Shaping a nanobody against ribosomal protein bS6

The starting design is a 117-residue nanobody with no reliably predicted way of sitting on its target, small ribosomal subunit protein bS6 from the Microgenomates group. All structures and binding outcomes here are computational estimates, and none has been measured.

Target sequence: MKILKEKRVRSYELTFLVPASLTTVDIAAANTAVLALIKKHGLTITDQEDWGKKELAYPIRFSGKNEREAIYTHLVLEADAATVQAFEQAMYLQPNVIRHLLVQAEDAGTPVEDIKSGREA

Starting nanobody: QVQLQESGGGLVQPGGSLRLSCAASGSGAYFLFMGWYRQAPGKQRELVAAIDYNGIADYADSVKGRFTISRDNAKNTVYLQMNSLKPEDTAVYYCTALDVRGPRRYWGQGTQVTVSS

In silico complex, binder last:
Amino acid sequence: MKILKEKRVRSYELTFLVPASLTTVDIAAANTAVLALIKKHGLTITDQEDWGKKELAYPIRFSGKNEREAIYTHLVLEADAATVQAFEQAMYLQPNVIRHLLVQAEDAGTPVEDIKSGREA
Amino acid sequence: QVQLQESGGGLVQPGGSLRLSCAASGSGAYFLFMGWYRQAPGKQRELVAAIDYNGIADYADSVKGRFTISRDNAKNTVYLQMNSLKPEDTAVYYCTALDVRGPRRYWGQGTQVTVSS
């Protein structure tokens, strides 16, 4: 029987939302801060999609303003399961991130037969 | 495509309670937001409550303290517990969800809630 050092690396999907009402410079700064946070916690970005400006499900009060639209960024991450909890807590504290969604990617037991939806630019 | 199916509406006396449910079905979507709007006859559709994937909830002022929204992420289901119902809560209640993988907003067909004085 082979006993290996187990890394517990899993694939995760992160979507985060930045207010569309910010200036282009401030949007870029918010995005850069999230990317830096990912690196600080030892997570690896394996894919990034910028989905652009989209409506929110409802007006969200954020920093004294009702935000109706956000800039959506979608990332695929690889992370040690032991570090992901600390990273998610840190995401709650990021300025200019309205909301985020962090989910573990589905795997195991189901054949993956995805035709990825096309990217639009 | 994602489909939202509401249930749990009905006729109830003032002061009574109902629990609405909305289950999402269709190809594997992740919902950053799920929530409830309502529309009374002759009025515009208004937000009642919404909840994000992490459990952060927002409520209309008119329902705070009486309604509680919750979600079960494993089932892609959102719930609205409605207590201390009043005649002004009479409306069609619509489930809504925002799927962030292919960001589209979805609506259910609605469920009638009637509070009869």
């Amino acid at each position: 029987m082979k006993i290996l050092k187990e890394k517990r690396v899993r694939s995760y999907e992160l979507t985060f939302l930045v207010p569309a009402s910010l200036t282009t410079v401030d949007i870029a700064a918010a995005n850069t801060a999230v990317l830096a946070l990912i690196k600080k916690h030892g997570l690896t970005i394996t894919d990034q999609e910028d989905w652009g400006k989209k409506e929110l499900a409802y007006p969200i009060r954020f920093s004294g303003k009702n935000e109706r639209e956000a800039i959506y960024t979608h990332l695929v991450l690889e992370a040690d399961a032991a570090t992901v909890q600390a990273f998610e807590q840190a995401m709650y504290l990021q300025p200019n991130v309205i909301r985020h969604l962090l989910v573990q990617a589905e795997d195991a037991g189901t054949p993956v037969e995805d035709i990825k939806s096309g990217r639009e630019a | 495509q994602v489909q939202l199916q509401e249930s749990g509406g009905g006729l109830v006396q003032p002061g009574g309670s109902l629990r609405l449910s909305c289950a999402a079905s269709g190809s594997g979507a992740y919902f950053l937001f799920m929530g409830w709007y309502r529309q009374a006859p002759g009025k515009q559709r208004e937000l009642v409550a919404a909840i994000d994937y992490n459990g952060i909830a927002d409520y209309a002022d008119s329902v705070k303290g009486r309604f509680t929204i919750s979600r079960d992420n494993a089932k892609n289901t959102v719930y609205l517990q409605m207590n201390s119902l009043k005649p002004e809560d009479t409306a069609v209640y619509y489930c809504t969800a925002l799927d962030v993988r292919g960001p589209r907003r979805y609506w259910g067909q609605g469920t009638q809630v009637t509070v009869s004085s």

Numbering runs sequentially along each chain and follows no antibody scheme. Every replacement is made in the binder, on the best design so far.

Problem: What does L32->K, in CDR1, do to target engagement?

Solution: Engagement is predicted to weaken. Neither the leucine nor the lysine version settles into a dependable pose, so contacts cannot explain the difference. L32 stays.

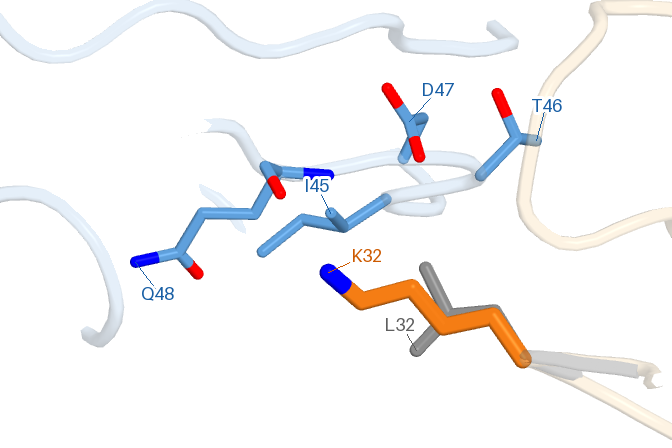
L32->K is shown with the old binder laid onto the new pose, the old side chain gray, the new one orange, and target I45, T46, D47 and Q48 blue. In every panel, a dashed line is a polar contact in that particular model; a bond that most other predictions lack is treated as absent in the text.

Problem: Does the P103->Q variant, altered in CDR3, gain or lose affinity?

Solution: It gains a great deal of predicted affinity. A defined pose emerges, with binder Q103 resting against target W51 and K54 and hydrogen bonding to the latter. Proline restricts the backbone and has no polar side chain, so glutamine may help both by freeing the loop and by supplying an amide. Q103 is carried forward.

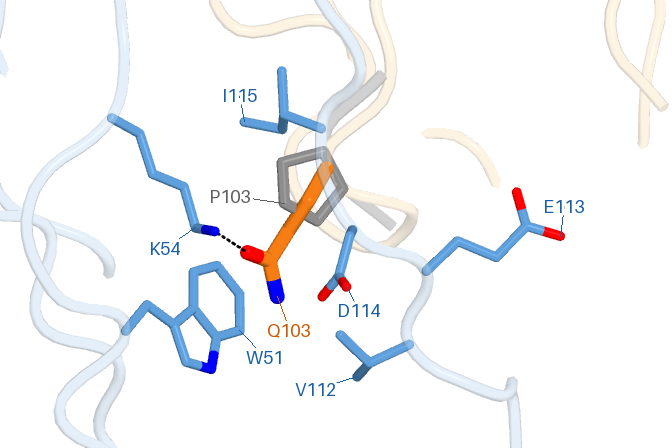
P103->Q is shown near target W51, K54 and I115, with the old binder laid onto the new pose.

Problem: What is the verdict on R101->Q in CDR3: tighter, looser or the same binding?

Solution: Looser, by prediction. Binder R101 forms a salt bridge with E13 on a target strand, whereas glutamine only grazes target W51. A neutral amide probably cannot make up for the lost charge pairing. R101 stays.

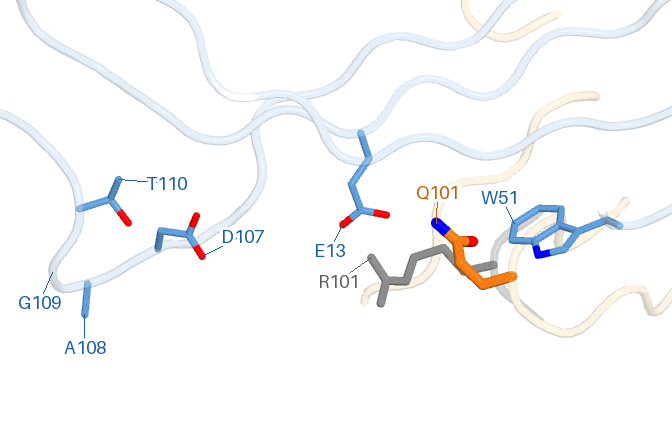
R101->Q is shown with target residues including E13 and W51.

Problem: Does R105->V, in CDR3, raise binding?

Solution: It doesn't; computed binding is about flat. Binder R105 lies against target A57 and hydrogen bonds to its backbone, while valine makes no lasting contact. Those interactions appear to add little in this design. The replacement is not kept.

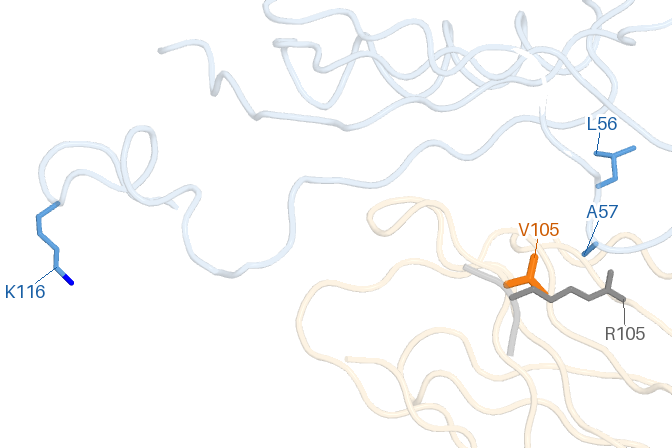
R105->V is shown with target L56, A57 and K116.

Problem: Does the Y53->F variant, altered in CDR2, outperform the best design so far?

Solution: No, it is predicted to underperform. Both rings lie against target L101 and V103, so the contacts do not explain the loss. The tyrosine hydroxyl seems to matter even without an evident bonding partner on the target. Y53 stays.

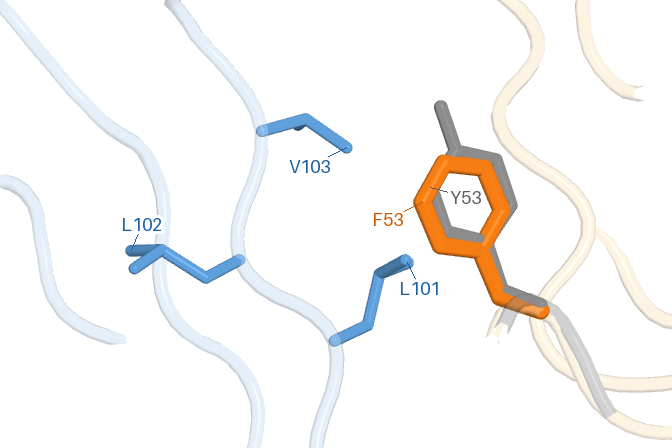
Y53->F is shown with target L101, L102 and V103.

Problem: Does the R101->Y variant still hold onto the target as well as before?

Solution: No, its modelled hold is weaker. This CDR3 position trades its salt bridge with target E13 for packing against target W51 and I115. The pose shifts, binder N54 loses its hydrogen bond to target Y92, and binder Q103 leaves target W51. Both uncharged replacements fall short, suggesting that the positive charge counts. R101 is retained.

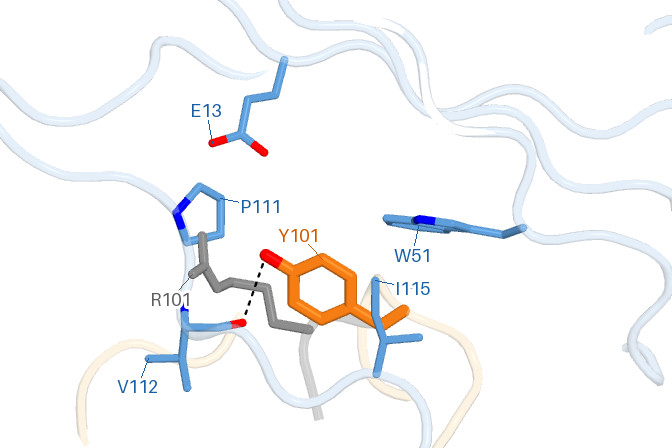
R101->Y is shown near target E13, W51 and I115, with the old binder laid onto the new pose.

Problem: What follows for target engagement from F33->L in CDR1?

Solution: Much weaker engagement is expected. Binder F33 nestles among target L17, L56, A57, Y58, I60 and R99, a largely nonpolar site where a loop meets the strands. With leucine, the binder can no longer be placed reliably. Since leucine is also hydrophobic, the size and flat shape of the ring probably matter. F33 stays.

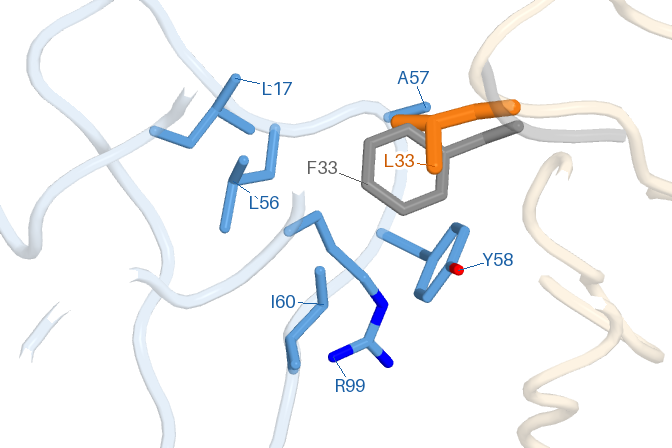
F33->L is shown with target L17, L56, A57, Y58, I60 and R99.

Problem: Is affinity gained or lost with D99->E in CDR3?

Solution: Predicted affinity is gained. Neither side chain keeps in contact with the target, so there is no direct explanation at the interface. Glutamate carries the same charge one methylene farther out, which might suit the loop's own conformation. E99 is carried forward alongside Q103.

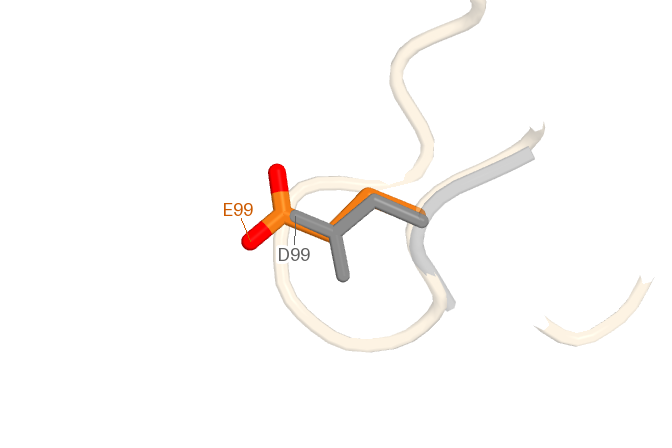
D99->E is shown with no target residue close enough to draw.

Problem: Is binding tighter, looser or the same with Y30->S in CDR1?

Solution: Far looser, as modelled. Binder Y30 leans on target V103, while the short serine finds no steady partner. The large ring is probably needed to reach this nonpolar strand residue. Y30 stays.

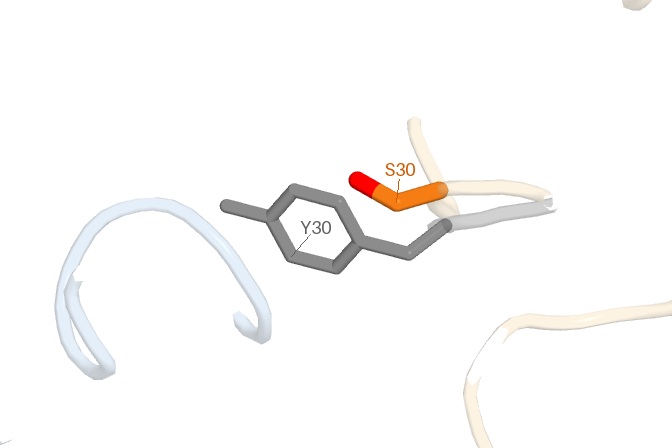
Y30->S is shown with the old binder laid onto the new pose and no target residue close enough to draw.

Problem: Does Y53->H, in CDR2, strengthen binding?

Solution: It doesn't; it sharply lowers predicted binding. Tyrosine covers target L101 and V103, but histidine keeps only L101. A smaller, more polar ring is plausibly a poor match for these aliphatic side chains. Y53 is retained.

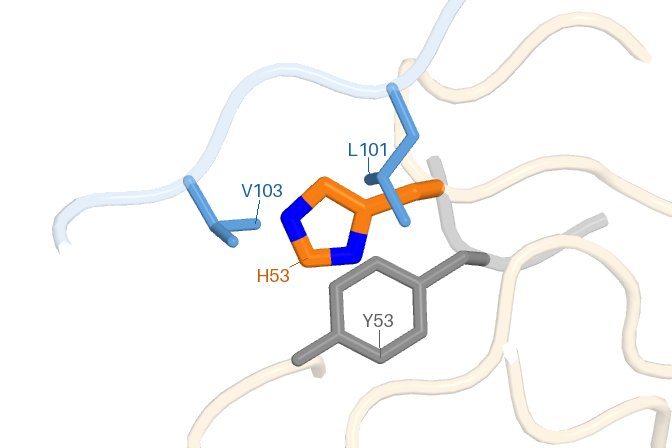
Y53->H is shown with target L101 and V103.

Problem: Is it fair to say that the Y53->P variant outperforms the best design so far?

Solution: No, it is computed to underperform by a wide margin. The ring that meets target L101 and V103 is gone, and no dependable pose remains. Proline may also distort the CDR2 backbone. Tyrosine stays, having fared better than phenylalanine, histidine and proline.

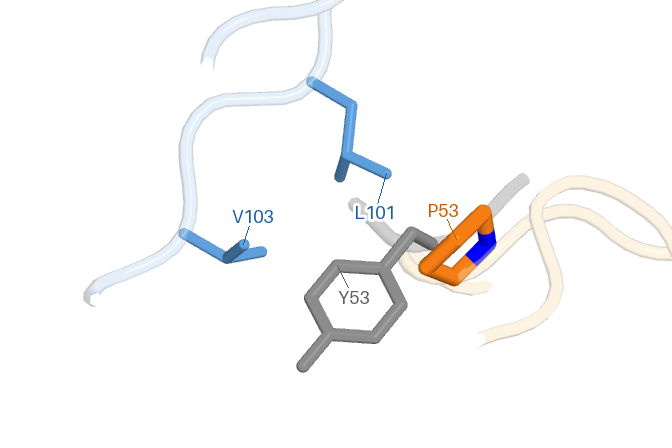
Y53->P is shown with target L101 and V103.

Problem: With V100->K in CDR3, does the binder hold on as well as before?

Solution: No, it is expected to hold on much less well. Binder V100 fits against target T15, W51 and L101, whereas lysine forms a salt bridge with target E13. Binder R101 loses its own bridge to E13 and turns to target E49 and W51, while binder Q103 loses its packing against W51. The new charge seems to displace a useful neighbour while sacrificing nonpolar contact. V100 stays.

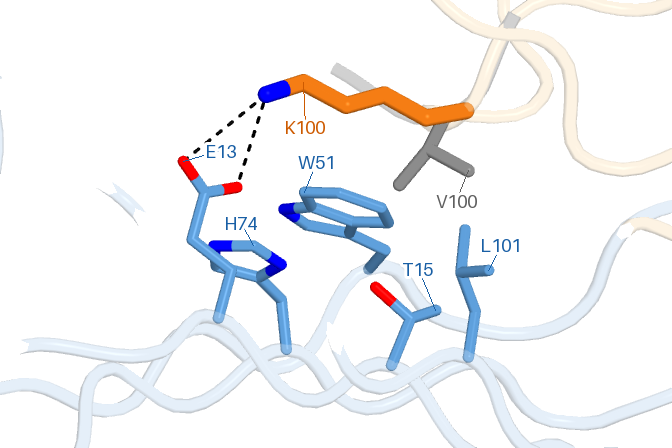
V100->K is shown with target E13, T15, W51, H74 and L101.

Problem: How does L32->R, in CDR1, affect target engagement?

Solution: Predicted engagement becomes much weaker. Binder L32 now sits against target L17, and with arginine the pose becomes uncertain. A long, charged side chain probably suits this nonpolar spot poorly, which is consistent with the earlier lysine result. L32 is retained.

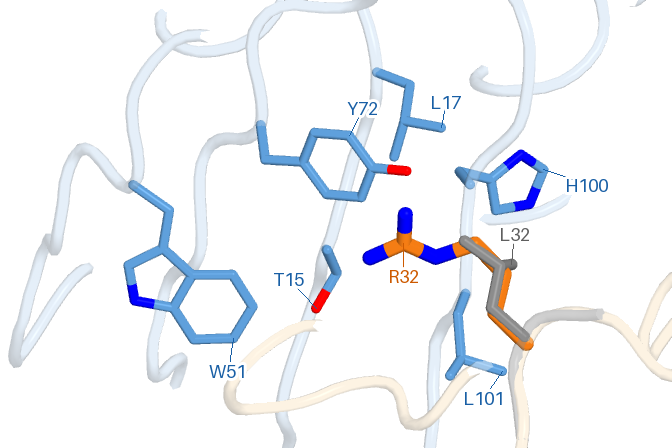
L32->R is shown near target T15, L17 and L101, with the variant laid onto the earlier design's pose.

Problem: Does the L98->D variant, altered in CDR3, gain or lose affinity?

Solution: It makes a large gain in predicted affinity. Leucine only brushes target A57 and Y72, and aspartate brushes A57 alone, but the pose shifts. Binder Y30 gains a hydrogen bond to target E13 and packing against target E13 and L101. Meanwhile, binder V100 leaves target L101, and binder R105 loses its hydrogen bond to the backbone of target A57. The benefit is probably indirect, arising from how the binder is seated. D98 is carried forward with E99 and Q103.

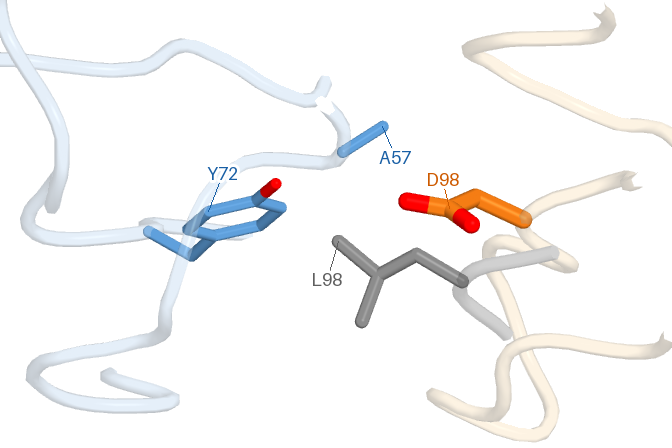
L98->D is shown with target A57 and Y72.

Problem: What is the verdict on I56->V in CDR2: tighter, looser or the same?

Solution: About the same, by prediction. Both branched side chains rest against target R99, so the extra carbon of isoleucine appears dispensable. The best design so far keeps I56.

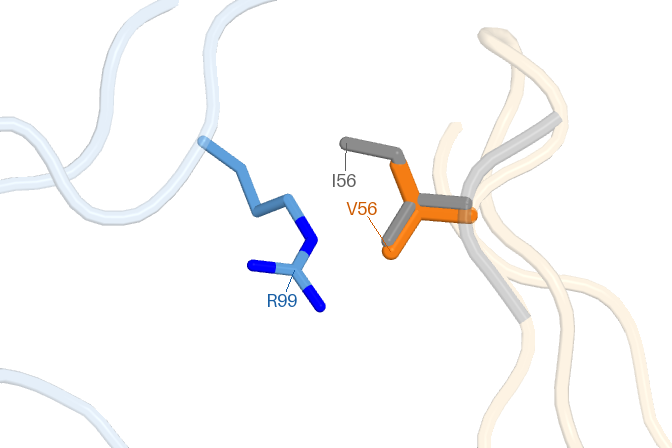
I56->V is shown with target R99.

Problem: Does V100->S, in CDR3, raise binding?

Solution: It doesn't; computed binding falls steeply. Valine sits against target T15 and W51, whereas serine only skims these and target L101. The pose shifts, and binder Y30 loses its hydrogen bond to target E13 and its packing against target E13 and L101. Together with the lysine result, this suggests that a compact nonpolar side chain here helps position other contacts. V100 stays.

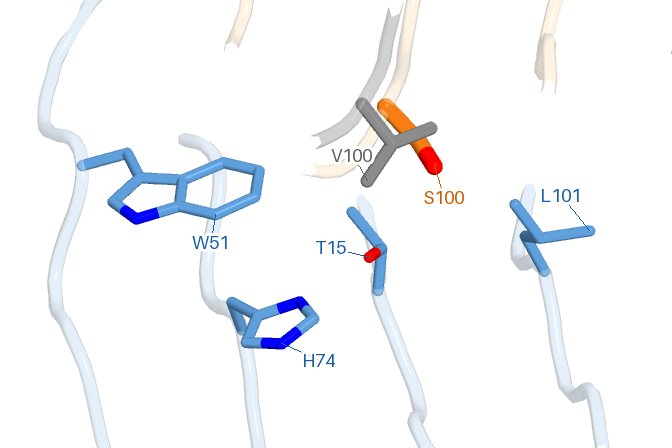
V100->S is shown with target T15, W51, H74 and L101.

The best design overall carries L98->D + D99->E + P103->Q. It has a confidently modelled interface and is predicted to bind far better than the start.

Final nanobody: QVQLQESGGGLVQPGGSLRLSCAASGSGAYFLFMGWYRQAPGKQRELVAAIDYNGIADYADSVKGRFTISRDNAKNTVYLQMNSLKPEDTAVYYCTADEVRGQRRYWGQGTQVTVSS

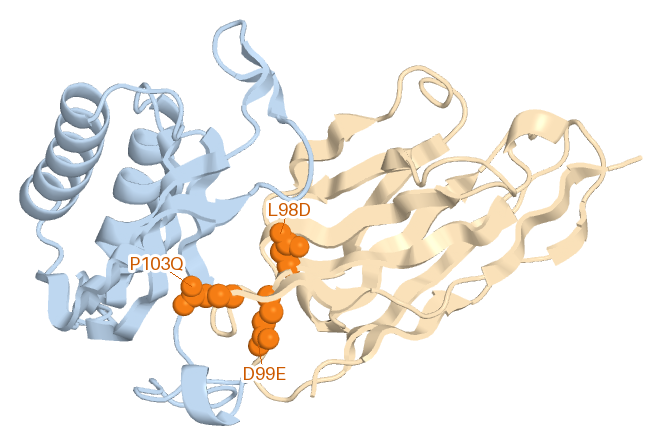
The whole final complex is shown with the target pale blue, the binder pale orange, and the side chains that differ from the start as orange spheres.

The predictions favor a binder that covers this target's nonpolar surface with well-fitted side chains. That means phenylalanine at binder position 33 for the site around target L17 and Y58, and tyrosines at binder positions 30 and 53 over target L101 and V103. Binder L32 suits target L17, and binder V100 suits target T15 and W51.

Among polar contacts, they favor binder R101 paired with target E13 and binder Q103 hydrogen bonded to target K54. Binder D98 and E99 are also preferred, apparently for indirect reasons. In the final model, binder D52 and D58 form salt bridges with target R99, binder N54 and Y37 hydrogen bond to target Y92 and the A57 backbone respectively, and binder L47 and A50 meet target Y58, though no variant tests these positions.

Binder positions 56 and 105 accept valine with little predicted change. The predictions argue against shrinking or trimming the binder's aromatic side chains at 30, 33 and 53, placing positive charge at 32 or 100, making 100 small and polar, or removing the charge at 101.